# Minibinder variants against an aromatic ring hydroxylase

Target, aromatic ring hydroxylase: MMVSKETVMEQLKEIIDPEVGVNIVDMGLIYEVKIEEENVDVEMTLTSPSCPAGPQLVNGSQAVVQQLDGVESVNVHVVWEPRWTPELMSEDAKDELGIF

Starting binder: PSDAERLQILADILQTMKEQVTVALENMFRDARRKGLHKDERALRRGWKEAKKEVFLKHADRLKELATPEEYDYIFFKFFVAAARVFRRLLAQN

The predicted pose of the binder on its target:
């Protein structure tokens, strides 16, 4: 049975950005999830190219998605366009940090 | 100034902002306790938001002169995260 995008997104919420204390989905860091049969490709970004947590977030994302039933391979890659901005955060995340 | 000098100035400004918001929040919690408002979470959160804004605005013009739009957004975000961490720490100690 093929995994859904919704299931992948829910699993990715397990990954917390250690600099911010907010999960990477609510941070707006996940740009695309593409699923072809049992192969999952996750396109994500980081808050900046110098983010010290980058490798941890990429590796963690790959690990948690790999654990899902119906997933044979996972590729998580970082893109820089469009540039991440705080406006991409969910409204709940913005309220938690006191951002408009 | 060279790119290296400009980036160092930006880093120094961010550090100054973090120090200033820490002092401002320490003062805000002290004043709230003096006024009997230290258990009023809505008042504390309002003061936190005002302290962040006040500190940021002291530096905003200089940041806009020195920073690219991307650097400005980054400094804004890092400052607000730092201020949230200070607030949560002081609230827990309150």
């Amino acid at each position: 049975m093929m995994v859904s995008k919704e299931t992948v997104m829910e699993q990715l919420k397990e990954i917390i950005d250690p600099e911010v204390g907010v999960n990477i989905v609510d941070m707006g860091l996940i740009y695309e999830v593409k699923i072809e049969e049992e192969n999952v490709d996750v396109e994500m970004t980081l808050t900046s190219p110098s983010c010290p947590a980058g490798p941890q977030l990429v590796n963690g994302s790959q690990a948690v998605v790999q654990q899902l039933d119906g997933v044979e391979s996972v590729n998580v890659h970082v893109v820089w366009e469009p540039r991440w901005t705080p406006e991409l955060m969910s409204e709940d995340a913005k309220d938690e940090l006191g951002i408009f | 100034p060279s790119d290296a000098e400009r980036l160092q100035i930006l880093a120094d400004i961010l550090q100054t902002m973090k120090e200033q918001v820490t002092v401002a929040l320490e003062n805000m919690f002290r004043d709230a306790r003096r006024k009997g408002l230290h258990k009023d979470e809505r008042a504390l959160r309002r003061g936190w938001k005002e302290a962040k804004k006040e500190v940021f605005l002291k530096h905003a013009d200089r940041l806009k002169e020195l920073a690219t739009p991307e650097e400005y957004d980054y400094i804004f975000f890092k400052f607000f995260v730092a201020a949230a961490r200070v607030f949560r720490r002081l609230l827990a100690q309150n």

All structures and changes in binding described here are computational predictions, not experimental observations.

## Binder helices 2 and 3

Step 1 makes D73W+R88I in binder helix 3 and ranks worse than the starting design, which remains the baseline. Two charged side chains become hydrophobic. Neither design is placed reliably on the target, so there are no contacts to explain the result.

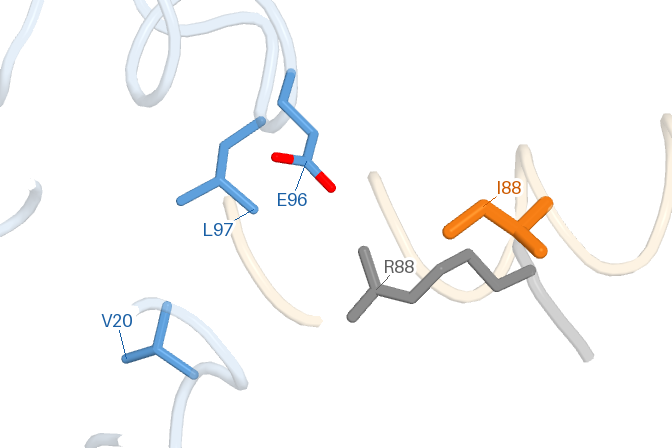
Binder mutation R88I near target V20, E96 and L97, with the old side chain in gray, the new one in orange and target residues in blue. Only one of the repeated predictions is pictured each time, with dashes for its possible hydrogen bonds; the text goes by what most predictions agree on, which may be fewer bonds.

Step 2, R45I in helix 2, is a predicted loss. A long, positive side chain gives way to a branched hydrophobic one. The binding mode is still uncertain, leaving the cause open.

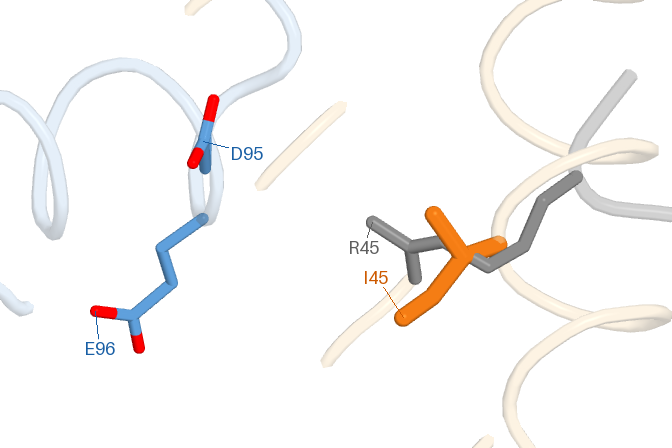
Binder mutation R45I with target D95 and E96.

Step 3 combines W48Q+Y74Q and comes out far ahead in the prediction. With two aromatics replaced by glutamine, the binder now takes up a well-defined position. Its Q74, in helix 3, forms a hydrogen bond to the backbone of target loop residue T47, while Q48 in helix 2 has no consistent partner. A slim amide may suit that loop better than a tyrosine ring, though removing the bulky tryptophan could also matter. Both mutations enter the baseline.

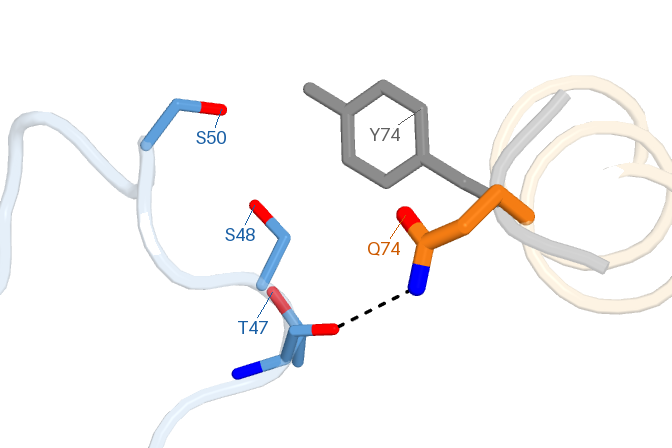
Binder mutation Y74Q beside target T47, S48 and S50.

## Along binder helix 3

Step 4 tries R85V, and predicted affinity is about level. Binder R85 donates a hydrogen bond to the backbone of target E19, whereas valine makes no lasting contact. That bond appears dispensable, but the baseline keeps arginine.

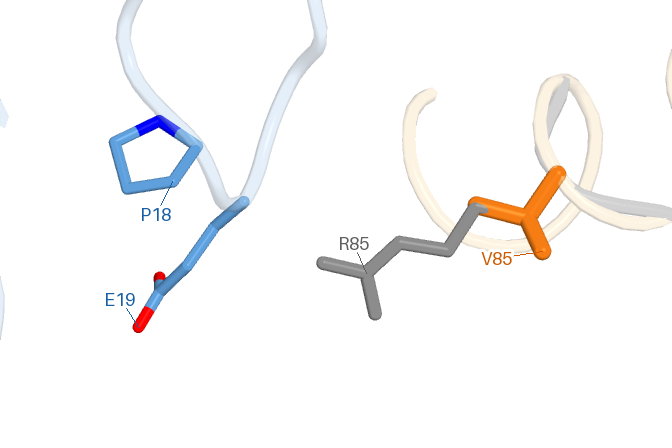
Binder mutation R85V with target P18 and E19.

In step 5, E70L makes the design less likely to bind, by the model. Binder E70 lies against target R83 and forms a salt bridge with it; leucine only grazes that arginine. This loop position seems to favor an opposite charge over a hydrophobic neighbor.

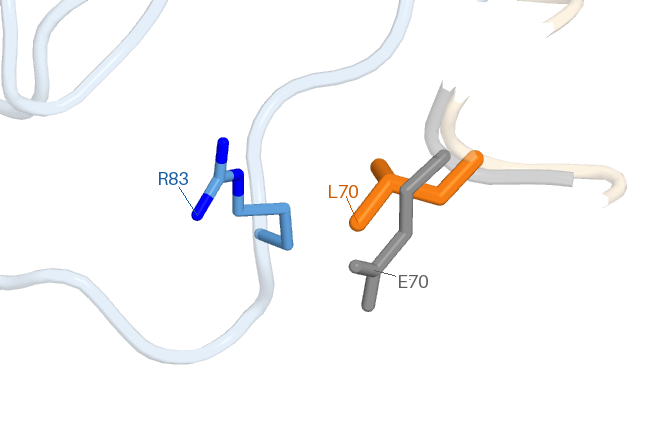
Binder mutation E70L next to target R83.

Step 6, Q74T+F76V, ranks far worse. In the baseline, binder Q74 bonds to the backbone of target T47, and binder F76 rests on target P86 and I99. The variant has no dependable placement. Threonine may be too short to reach the loop, and valine too small to cover the nonpolar patch, but their effects cannot be separated.

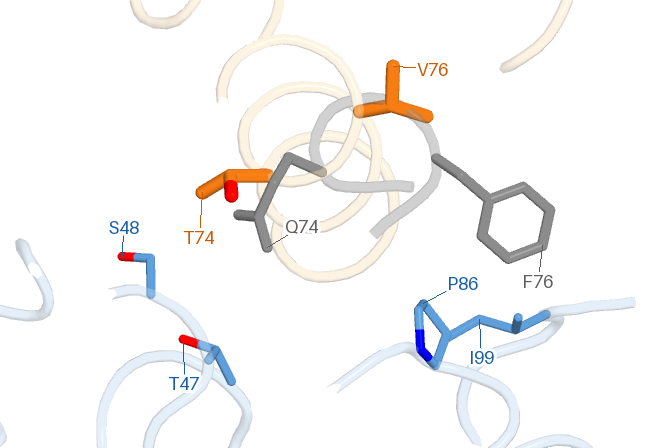
Binder mutations Q74T+F76V with target T47, S48, P86 and I99.

Step 7 reverses a charge with R88E, and predicted affinity falls. Binder R88 makes a hydrogen bond to the backbone of target V20 and a salt bridge with target E96, which sits in a helix. Glutamate keeps neither. It lacks arginine's hydrogen-bond donors and is probably unwelcome near another acid.

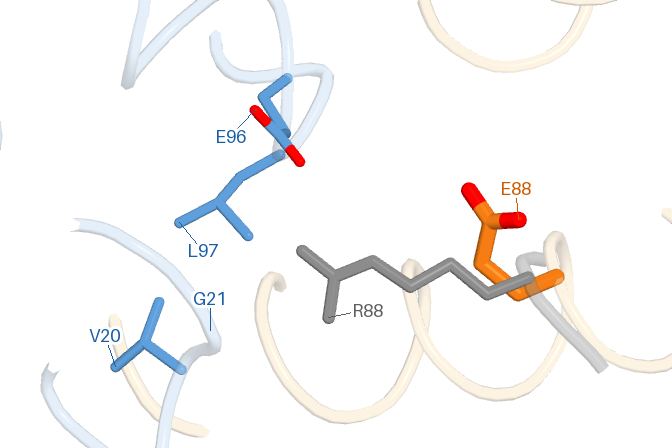
Binder mutation R88E near target V20, G21, E96 and L97.

Step 8 introduces E70M+F80M, a large predicted loss. Binder M70 still touches target R83 but cannot form the salt bridge. At binder position 80, contact shifts from target G98 and I99 to I99 and F100.

The neighbors rearrange too. Binder K52 and F76 pick up target F100, binder D73 and F76 leave target P86, and binder F77 trades target M27 for P86. The missing charge pair echoes step 5, although this wider shift may add to the cost.

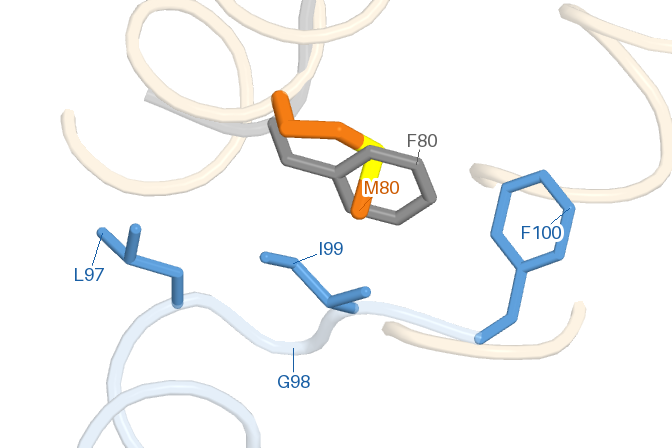
Binder mutation F80M alongside target L97, G98, I99 and F100.

With A84E+R85D, step 9 comes out far behind in the prediction. Binder A84 sits against target L97; glutamate retains that contact but brings a negative charge close to target E96. Binder D85 loses the backbone bond to target E19, and the salt bridge from binder E70 to target R83 also disappears. Since step 4 tolerates losing R85, repulsion from the added acids is a likelier explanation than the missing hydrogen bond.

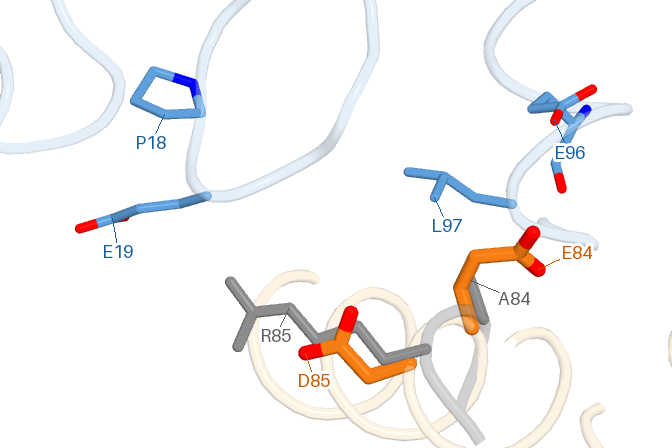
Binder mutations A84E+R85D with target P18, E19, E96 and L97.

Step 10, V81T, ranks worse. Both binder side chains contact target V20, and they have nearly the same shape. Threonine replaces a methyl group with a hydroxyl, so the penalty plausibly comes from pressing a polar group against a nonpolar one.

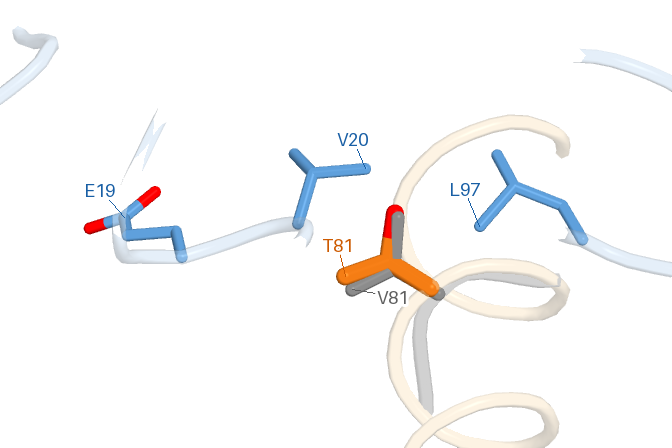
Binder mutation V81T near target E19, V20 and L97.

## Target loops and the chain's C-terminal end

Step 11 pairs K53M+D73F, and predicted affinity drops sharply. In the baseline, binder K53 in helix 2 leans on target F100, and binder D73 in helix 3 on target P86. After the change, the model cannot settle on a bound arrangement. A phenyl ring at 73 might crowd the proline, but neither mutation is tested alone.

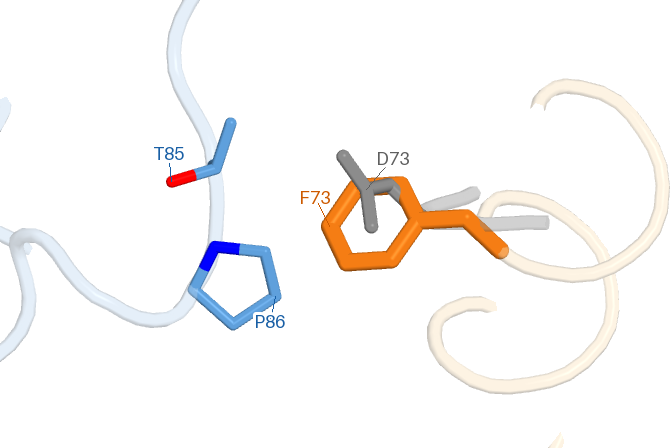
Binder mutation D73F beside target T85 and P86.

Step 12, F77W, leaves the design far less likely to bind, by the model. Binder F77 nestles among target V20, M27, T47 and W84. Tryptophan keeps these partners and adds target M89, but contacts elsewhere along helix 3 give way. Binder D73 leaves target P86, binder Q74 loses its bond to target T47, and binder A84 separates from target L97. The larger ring seems to wedge the helix away from the surface.

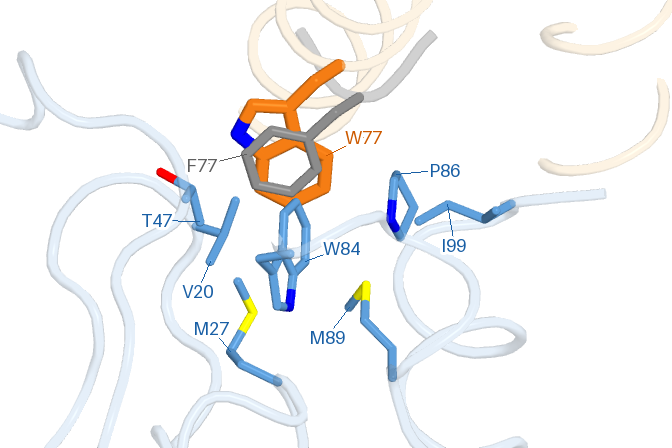
Binder mutation F77W among target V20, M27, T47, W84 and M89.

Step 13 makes D31I+R85K and ranks about the same. Binder position 31, in helix 1, has no persistent target contact with either residue. Binder K85 preserves the backbone bond to target E19 and adds a salt bridge to it. As in step 4, position 85 appears to have little influence, and neither mutation is carried forward.

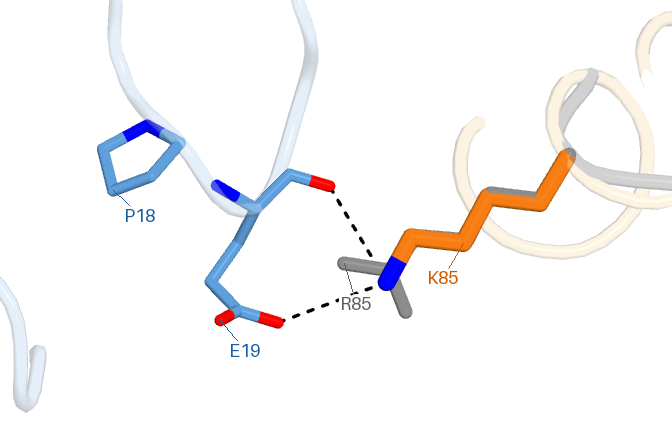
Binder mutation R85K with target P18 and E19.

Step 14, E41R+F80H, comes out behind in the prediction. Binder position 41 in helix 2 has no stable hold on the target before or after. Binder H80 exchanges target G98 for F100 while keeping I99, much as methionine does. Binder K52 gains a backbone bond to target G98 and, along with binder F76, reaches target F100. However, binder E70 loses its salt bridge to target R83. That loss, or a more polar ring beside target I99, may outweigh the additions.

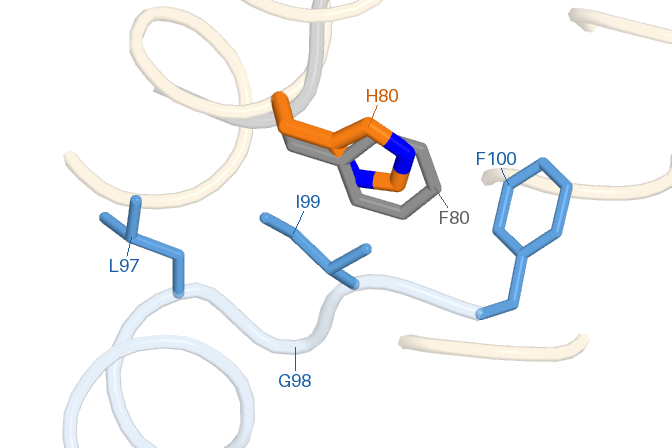
Binder mutation F80H alongside target L97, G98, I99 and F100.

Step 15 brings K52Q+F80V, a predicted gain. Binder K52 bonds to the backbone of target L97 and lies against G98. Glutamine keeps both interactions, adds a bond to the G98 backbone and contacts target F100. Binder V80 meets target L97 and I99, where phenylalanine meets G98 and I99.

More of helix 2 engages as well: binder R45 forms a backbone hydrogen bond and a salt bridge with target E96, and binder Q48 reaches target G98. A smaller residue at 80 may let the target's tail settle closer, where an amide can both donate and accept backbone bonds. The credit belongs to the pair, and both join the baseline.

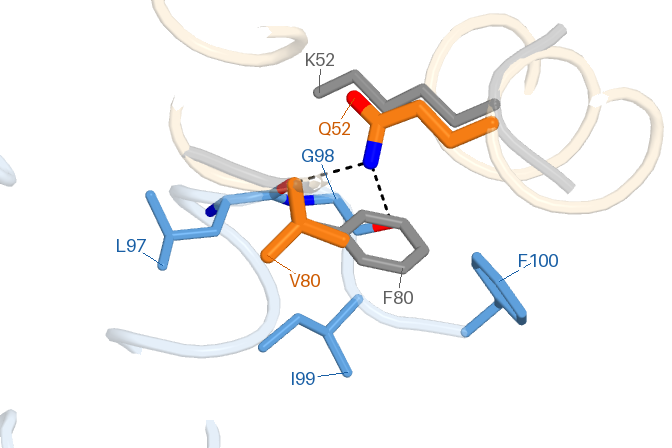
Binder mutations K52Q+F80V with target L97, G98, I99 and F100.

## The pocket around target W84

In step 16, F77N ranks far worse. Binder F77 in this baseline touches target V20, M27, T47, W84 and P86, whereas the asparagine variant cannot be positioned with confidence. A short polar amide is probably a poor filler for this largely hydrophobic site.

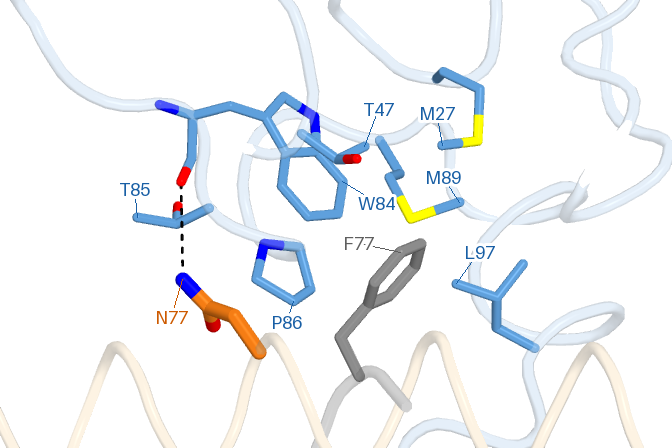
Binder mutation F77N among target M27, T47, W84 and P86.

Step 17 tries F77L, and predicted affinity rises. Leucine retains target V20, T47 and W84 but gives up M27 and P86. The backbone bonds from binder R45 to target E96 and from binder R88 to target V20 also go, so the contacts alone do not explain the gain. Taken with tryptophan and asparagine, the result suggests a pocket that prefers a hydrophobic side chain of moderate size. L77 becomes part of the baseline.

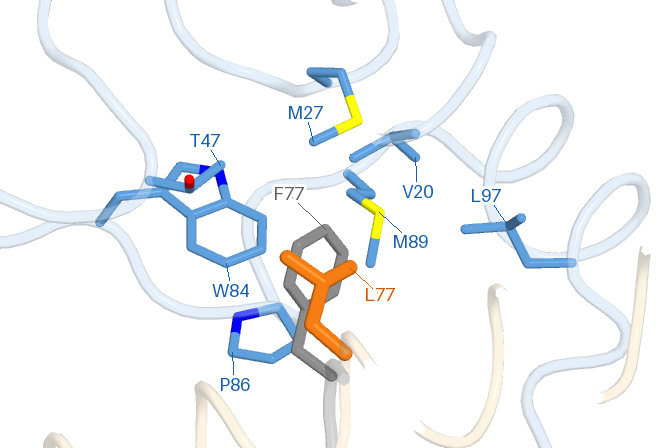
Binder mutation F77L among target V20, M27, T47, W84 and P86.

## Target residues E96 to F100

Step 18, F56W in helix 2, leaves the prediction essentially unchanged. Either ring rests against target F100, and the larger indole finds no new partner. Phenylalanine appears sufficient and stays in the baseline.

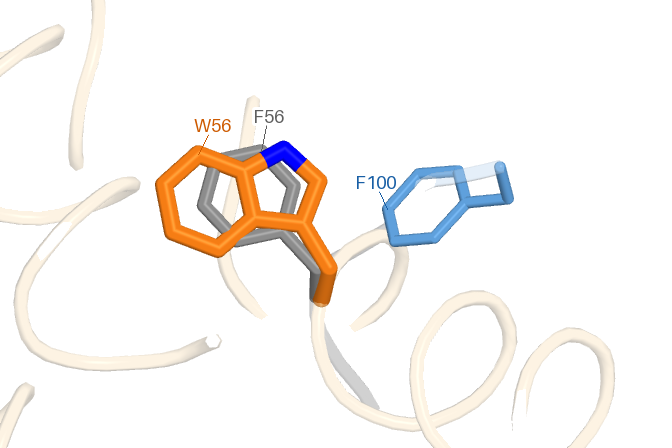
Binder mutation F56W next to target F100.

Step 19 combines Q52Y+R88H for a predicted loss. Binder Y52 adds packing against target L97 and keeps the bond to its backbone, but loses the bond to target G98. Binder H88 replaces the salt bridge to target E96 with a hydrogen bond, and binder V80 slips off target L97. Tyrosine may fit the tail less neatly, and a mostly neutral histidine should attract an acid less than arginine does. Either could contribute, and neither is kept.

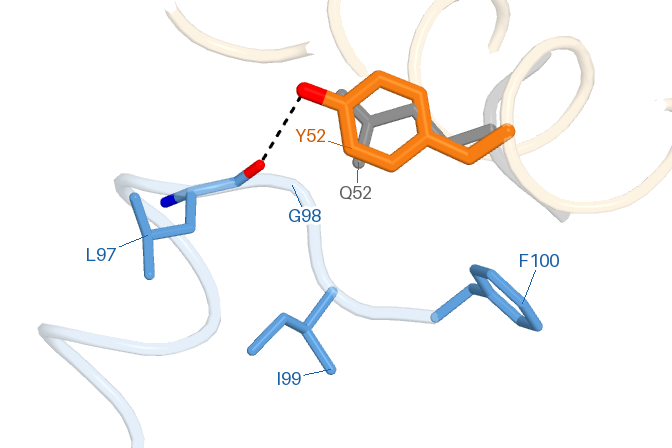
Binder mutation Q52Y alongside target L97, G98, I99 and F100.

## The whole interface

The best design is the baseline from step 17. It carries W48Q+K52Q+Y74Q+F77L+F80V, ranks far better than the start and has a confidently predicted interface.

Final binder: PSDAERLQILADILQTMKEQVTVALENMFRDARRKGLHKDERALRRGQKEAQKEVFLKHADRLKELATPEEYDQIFLKFVVAAARVFRRLLAQN

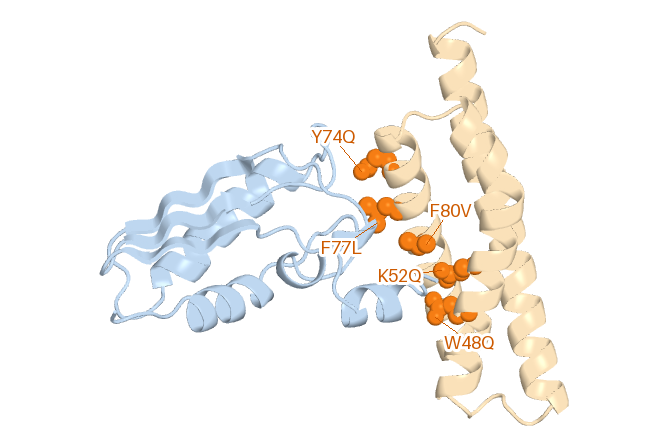
The final complex, with the target in pale blue, the binder in pale orange and side chains that differ from the start as orange spheres.

The predictions favor a hydrophobic face on binder helix 3 with carefully sized side chains. Leucine at 77 fits against target V20, T47 and W84, and phenylalanine at 76 covers target P86, I99 and F100. The binder's compact V80, V81 and A84 complete the face against target V20, L97 and I99. Polar partners flank it: glutamine at 74 for the backbone of target T47, acids at 70 and 73 for target R83, and arginine at 88 for target E96.

On binder helix 2, the favored design holds the backbone of target L97 and G98 with glutamine at 52. Binder Q48 and K49 adjoin target G98, binder R45 and K49 engage target D95, and binder K53 and an aromatic at 56 meet target F100. Support for the substitutions at 48, 52, 74 and 80 comes only from paired mutations.

The predictions disfavor an oversized or polar residue at binder position 77, a hydroxyl at 81, loss of the acid at 70, and added negative charge facing target E96. Binder position 85 tolerates valine or lysine, and extra contacts alone are no guarantee of a predicted gain.